# Mapping a minibinder's interface with a WXG100 protein

The starting design was a 63-residue minibinder, two helices joined by a loop, modelled against a WXG100 family type VII secretion target from Bacillaceae.

Target sequence: MNEMDRFNQLMRSVMNTEGDCYAVQQLRGEMIQLMDQFTGIIHQTTNHVSEAAHDWKGKSADGFHRIMEEATDAFTSVYEHMNQMISGLQREEARLAELAAQLEEKARESIR

Starting binder: MEEELEDFEEIKSFLISFYSIVDGVVDDDDEEIEEDKEDLLESLSDFLNKLTSLQDAYIKLNS

Computed backbone of the complex, before any changes:
Amino acid sequence: MNEMDRFNQLMRSVMNTEGDCYAVQQLRGEMIQLMDQFTGIIHQTTNHVSEAAHDWKGKSADGFHRIMEEATDAFTSVYEHMNQMISGLQREEARLAELAAQLEEKARESIR
Amino acid sequence: MEEELEDFEEIKSFLISFYSIVDGVVDDDDEEIEEDKEDLLESLSDFLNKLTSLQDAYIKLNS
């Protein structure tokens, strides 16, 4: 493989890596927007349901409040996993940017 | 009651759409992201189940 063929091969890899980085960046942005929308809808519903159930009494009301607590705990788990995925995407974005920079440097060295 | 029931249906619709978006995420080269995706999908499914139980309990208390 001559020097120009290796340069072209490495620069194609740079372009592909930069494309992947951009795609990850776009996905992270979508996840953040969805997390904000999700949190807002949950808070609205929680407030409405709590106000409507404020004066409920008895064993059926105790059961309802217990189920409400379980749903709130499940929401907390979703929120934590959304943040974990967003953080993971940020790390992947940084890794891809670093790889692209390393491949570009290697390509420039191949034609010296 | 009808406002709260509309809220429950809005959350369910959002969760189904959200689940589909997350499920469509593919990164064959990053096992940590694939594990995070699976954890999120599992927690979304669990939340949908708990939300359905909450909706049913809410309806019973108003009947």

The binder's first helix lay along the target from H48 and V49 toward L34, and its loop turned near target L27 and E92. The second helix ran back past target M85, H81 and V78 to finish at F64 and W56. Much of the contact was hydrophobic, with scattered polar and charged pairs.

Nothing here was measured in a lab: all structures and binding effects are computed predictions. A script chose the mutations, and each variant was built on and compared with the best design so far, called the parent.

## Variant 1: F8Y, L40S, S43Q

Binder F8 rested on target V49, and binder L40 on target H81 and M82. Binder S43 sat against target S77 and V78 and hydrogen-bonded to H81. Engineered into the parent, the three mutations loosened predicted binding.

The variant could not be placed reliably on the target, so its contacts are unknown. Losing a greasy leucine or crowding the serine's site could each have hurt, but the effects cannot be separated. The starting design remained the parent.

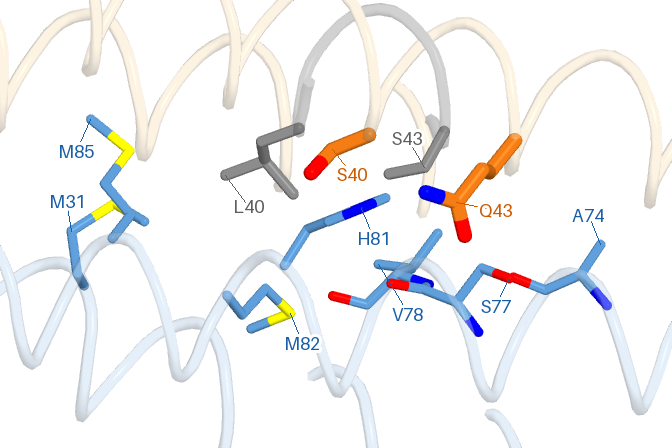
L40S and S43Q laid onto the parent's pose near target V78, H81 and M82, with old side chains gray, new ones orange and target residues blue. Here and below, any dashes link polar atoms that lie close in one sampled model; a bond that most other predictions lack is treated as absent in the text.

## Variant 2: D36Q

Binder D36, early in the second helix, lay against target M85. The predicted affinity of the D36Q variant, set against the parent, came out far ahead.

Glutamine kept the M85 contact and added a hydrogen bond to the backbone of target Q84. It is longer than aspartate and can donate hydrogen bonds, and being neutral it probably also made a better neighbor for methionine. D36Q was carried forward.

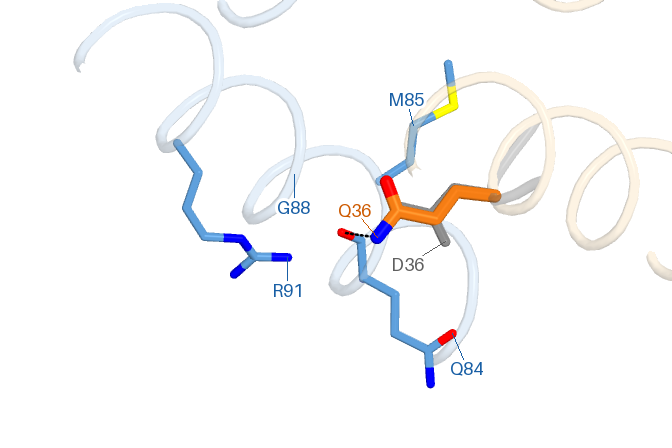
D36Q beside target Q84, M85, G88 and R91.

## Variant 3: L54A

Binder L54, later in the same helix, met a hydrophobic patch formed by target F64, I67 and M68. Basically, L54A pushed predicted binding nowhere.

Alanine only grazed the patch. Elsewhere, binder F47 and E4 picked up target A71 and A52, while binder K50 and Y58 lost target A74 and A52. Small adjustments may have compensated, but the contacts do not clearly explain why the leucine was dispensable. The parent stayed.

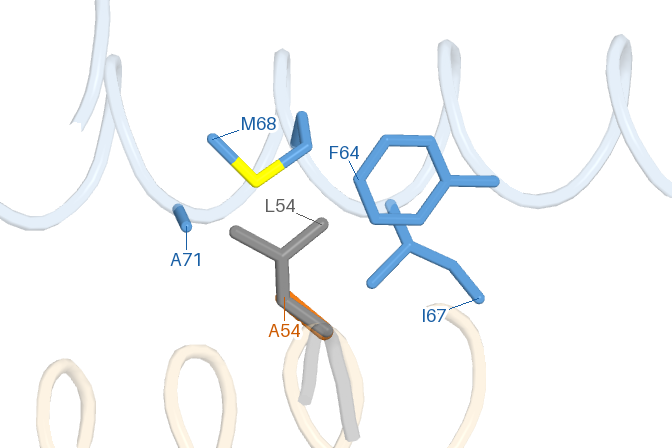
L54A facing target F64, I67, M68 and A71.

## Variant 4: D7Q

Near the start of the first helix, binder D7 touched target T45 and hydrogen-bonded to H48. D7Q was expected to weaken binding sharply.

Glutamine still reached T45, but the bond to H48 was gone. A short, negatively charged side chain seems to suit this histidine, so the same swap that helped at position 36 was costly here. D7 was retained.

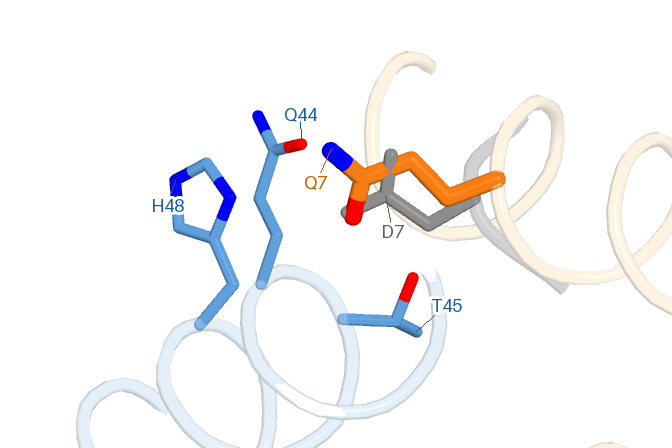
D7Q next to target Q44, T45 and H48.

## Variant 5: E3K, Y58F

These mutations lay near opposite ends of the binder chain. E3 touched and hydrogen-bonded to target H48, while Y58 nestled among target V49, A52, W56 and F64. Computationally, the binder carrying both bound favorably compared with the parent.

K3 stayed against H48 without the hydrogen bond, and binder D7 gained close contact with that histidine. F58 kept the tyrosine's partners. Removing a hydroxyl from such nonpolar surroundings may have helped, as may adding a positive charge to a very acidic binder. Neither mutation was tested alone, and both entered the new parent.

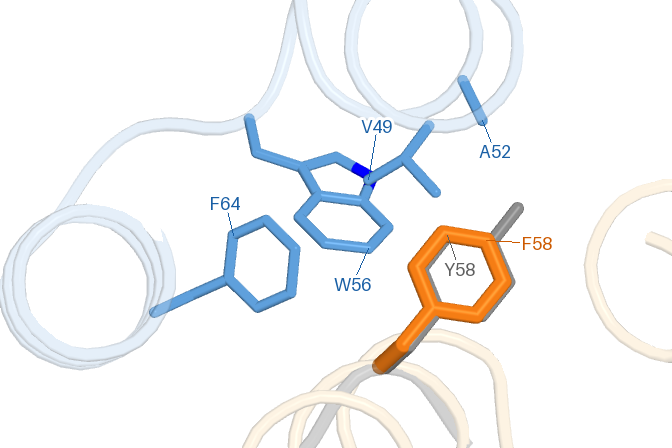
Y58F among target V49, A52, W56 and F64.

## Variant 6: D39A, F47Q, K50R

On the second helix, binder D39 touched target H81, and binder K50 lay along target E70, A71 and A74. Between them, F47 reached target F38, I42, A74, F75 and V78. Engineered into the parent, these mutations greatly loosened predicted binding.

No trustworthy bound arrangement emerged. Putting a polar amide into the hydrophobic pocket around F47 is the likeliest cause, although the other two mutations may have contributed. None was kept.

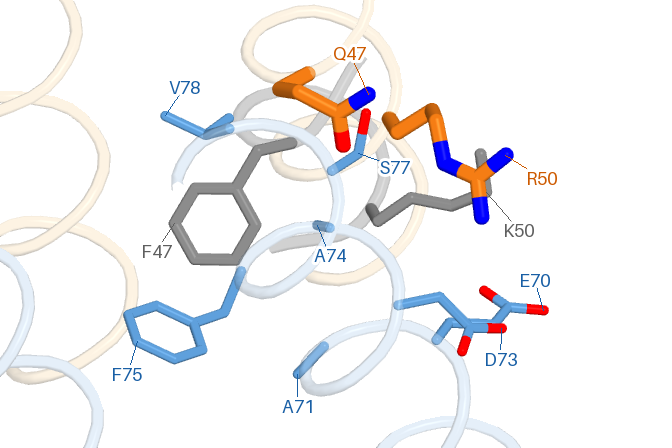
F47Q and K50R with target E70, A71, A74, F75 and V78.

## Variant 7: I33L, L54A

Binder I33, just past the loop, sat against target G88 and L89. Its mutation was paired with a second trimming of L54, which faced target F64, I67 and M68. The modelled affinity of this variant, set against the parent, came out even.

L33 kept the isoleucine's partners, and A54 again only brushed its patch. Binder V22 and K37 gained target M85 and binder F47 gained target A71, while binder I21 and D30 lost their close contacts with target L34 and E92. These shifts may have roughly cancelled, and the parent was unchanged.

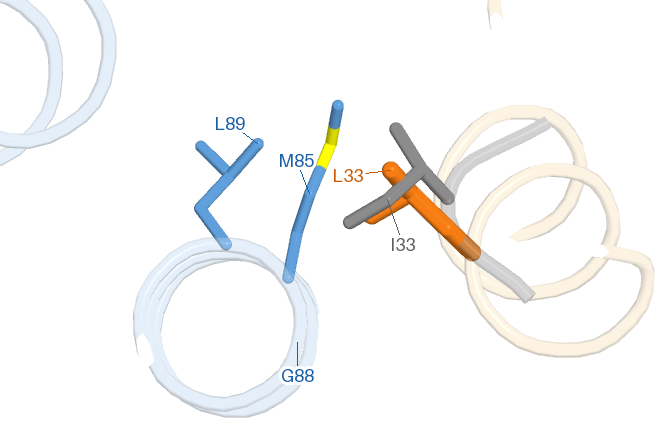
I33L near target M85, G88 and L89.

## Variant 8: E4R, D30M, S53Q

Binder E4 touched target H48, V49 and A52. In the loop, binder D30 formed a salt bridge with target R95 but also pressed against the like-charged E92. Binder S53 just skimmed target I67. Basically, the three mutations pushed predicted binding downward.

R4 hydrogen-bonded to the backbone of H48 but left V49. M30 touched E92 without the salt bridge, and Q53 only skimmed I67 and E70. Meanwhile, binder D7 lost a hydrogen bond to target Q44 and its close contact with H48, and binder E10 lost target I41. Given the D7Q result, disturbing D7 is a plausible cause, though an unproven one. The variant was dropped.

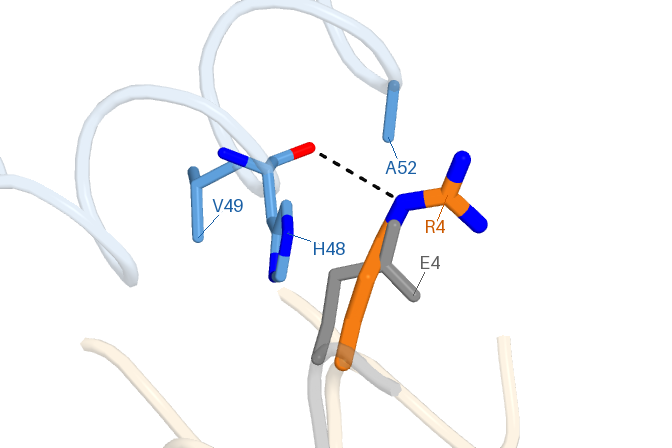
E4R alongside target H48, V49 and A52.

## Variant 9: I11V, F18L, D30N

In the first helix, binder I11 touched target I41, I42 and T45, and binder F18 touched target M31, L34 and M82. Binder D30 still sat by target E92 and R95. Together, these mutations were expected to improve binding.

The smaller V11 and L18 gave up T45 and M31, respectively, but kept their other partners. N30 lost the R95 salt bridge and hydrogen-bonded to E92. Turning repulsion into a hydrogen bond is an appealing explanation, although the trimmed side chains may also have fitted better. All three were carried forward.

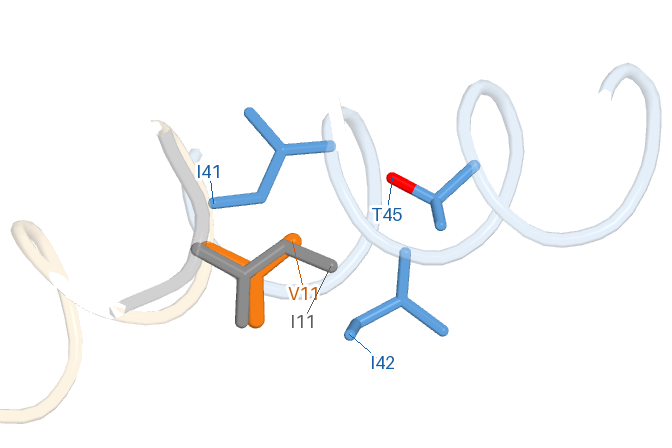
I11V opposite target I41, I42 and T45.

## Variant 10: F47W

Binder F47 occupied the pocket lined by target F38, I42, A74, F75 and V78. Computationally, the binder carrying F47W bound unfavorably compared with the parent.

Tryptophan kept those partners and added target A71, including a hydrogen bond to its backbone. The contacts alone therefore do not explain the decline, though the larger ring may have strained the fit. Phenylalanine stayed.

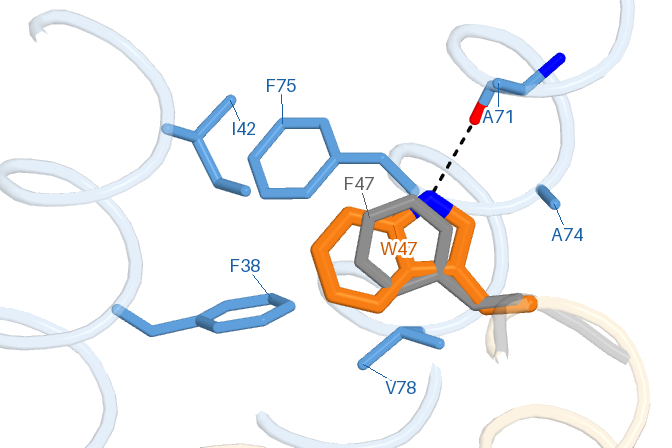
F47W amid target F38, I42, A71, A74, F75 and V78.

## Variant 11: V25I

Binder V25, in the loop, leaned on target L27 and M85. Engineered into the parent, the V25I mutation preserved predicted binding.

Isoleucine met the same residues, and nearby binder V22 gained target M31. The site apparently had room for an extra carbon but little use for it, and the parent kept valine.

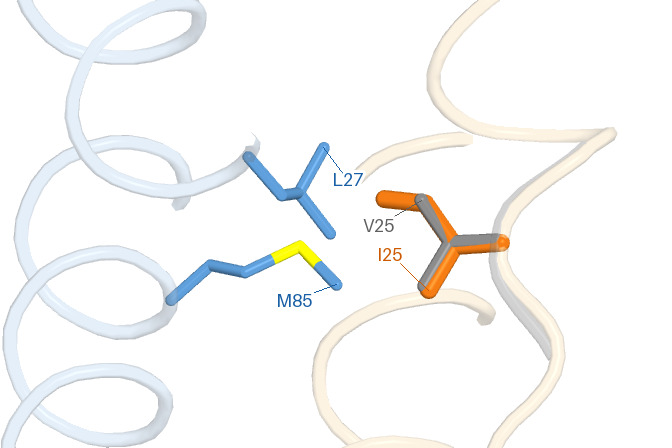
V25I with target L27 and M85.

## Variant 12: L61A

Near the binder's C-terminus, L61 contacted target W56, S60 and F64. The computed affinity of the L61A variant, set against the parent, came out even.

Alanine held on to W56 alone. Binder F58 also covered W56 and F64 in the parent, which may be why leucine added little at this edge of the interface. The mutation was not adopted.

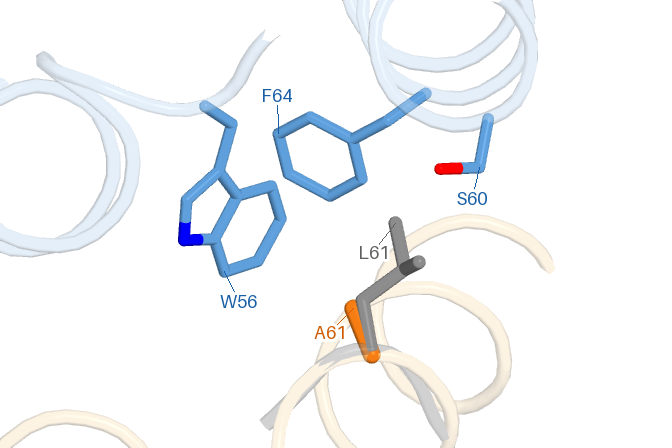
L61A near target W56, S60 and F64.

## Variant 13: D46N

Binder D46, on the second helix, made only glancing contact with target A74. Basically, D46N left predicted binding where it was.

Asparagine was just as peripheral. Binder K50 traded its close packing against target E70 for a salt bridge with it, and binder S43 lost target S77. The charge at position 46 seems to have mattered little, and the parent stood.

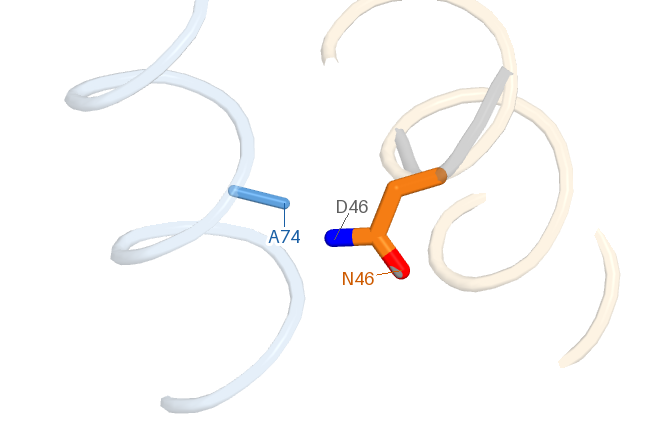
D46N and target A74.

## Variant 14: D27S, L44M

Binder D27, in the loop, lay close to the like-charged target E92, while binder L44 touched target V78. The pair of mutations was expected to leave binding as it was.

S27 had no lasting contact with the target, and M44 kept V78. Binder L18 and L54 gained target F38 and A71, but binder N30 lost its packing against E92, and binder S43 lost its hydrogen bond to target H81. Any relief from repulsion may have been small or offset by those losses. Neither mutation was kept.

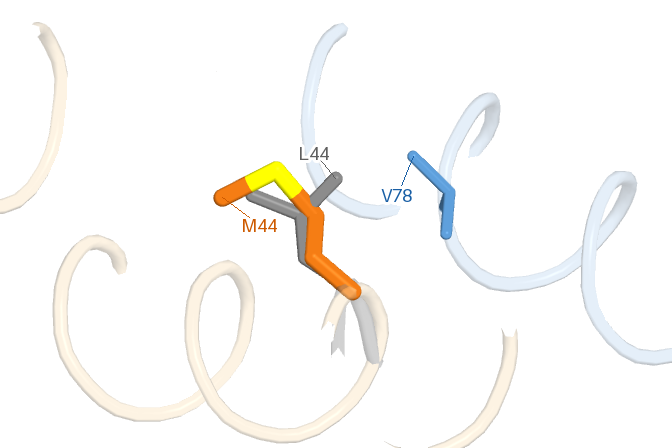
L44M beside target V78.

## Variant 15: I33L

This time binder I33, the neighbor of target G88 and L89, was mutated alone. Computationally, the binder carrying I33L bound comparably to the parent.

Leucine kept L89 and exchanged G88 for M85. Together with variant 7, this suggests that either branched hydrophobic side chain suits the site. The parent retained isoleucine.

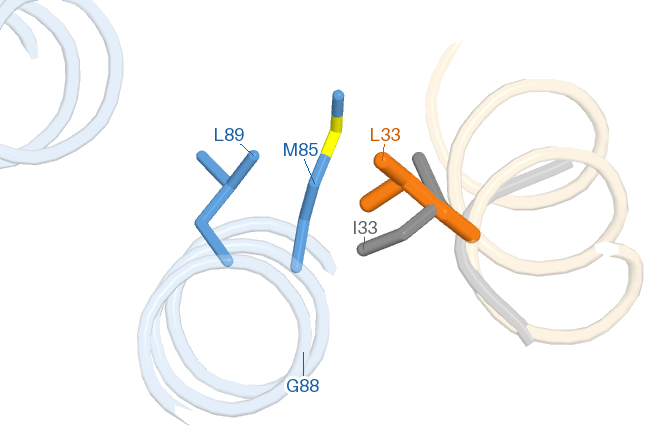
I33L opposite target M85, G88 and L89.

## Variant 16: E32R, F47K

Binder E32 formed a salt bridge with target R91, and binder F47 filled the pocket of target F38, I42, A74, F75 and V78. Engineered into the parent, the two mutations drastically loosened predicted binding.

The variant's position on the target was too uncertain to read contacts from. Arginine would be expected to repel R91, and lysine would bring a charge into a nonpolar pocket. Either or both could be responsible, and the variant was discarded.

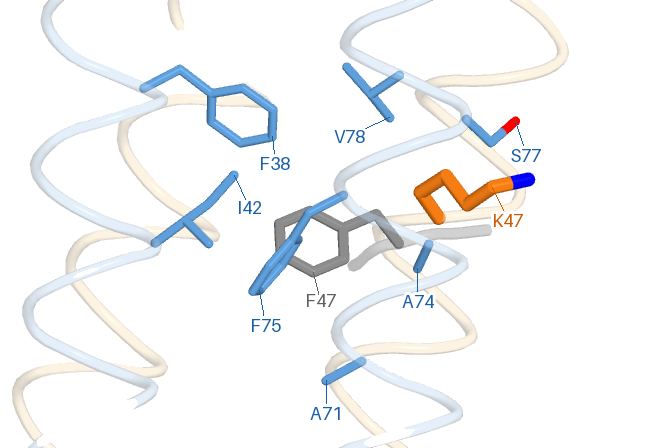
F47K with target F38, I42, A74, F75 and V78.

## What the target wants from a binder

The best design was variant 9, which carried E3K, I11V, F18L, D30N, D36Q and Y58F. It was predicted to bind far better than the starting design, with a confidently modelled interface.

Final binder: MEKELEDFEEVKSFLISLYSIVDGVVDDDNEEIEEQKEDLLESLSDFLNKLTSLQDAFIKLNS

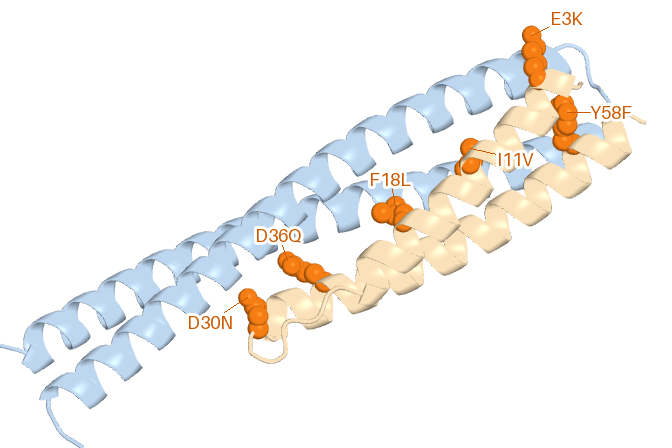
The final complex, with the target pale blue, the binder pale orange and the side chains that differ from the start shown as orange spheres.

The predictions favor a hydrophobic core, with phenylalanine at binder position 47 in the pocket around target F38, F75 and V78. Tryptophan did worse there, and variants that included glutamine or lysine did far worse. Binder F8, F14, L15 and L40 also lined the interface, though none was tested alone.

The clearest polar preferences were aspartate at binder position 7, bonding to target H48 and Q44, and glutamine at position 36, reaching the backbone of target Q84. The predictions also favor K3 with F58, and V11 with L18 and N30, but only as the sets in which they were tried. Binder positions 54 and 61 each tolerated alanine, 25 and 33 accepted similar hydrophobic residues, and 46 did not need its charge.

The predictions argue against disturbing D7 or putting bulkier or polar side chains at position 47. With less certainty, they also discourage making position 40 polar or facing target R91 with a positive charge at binder position 32.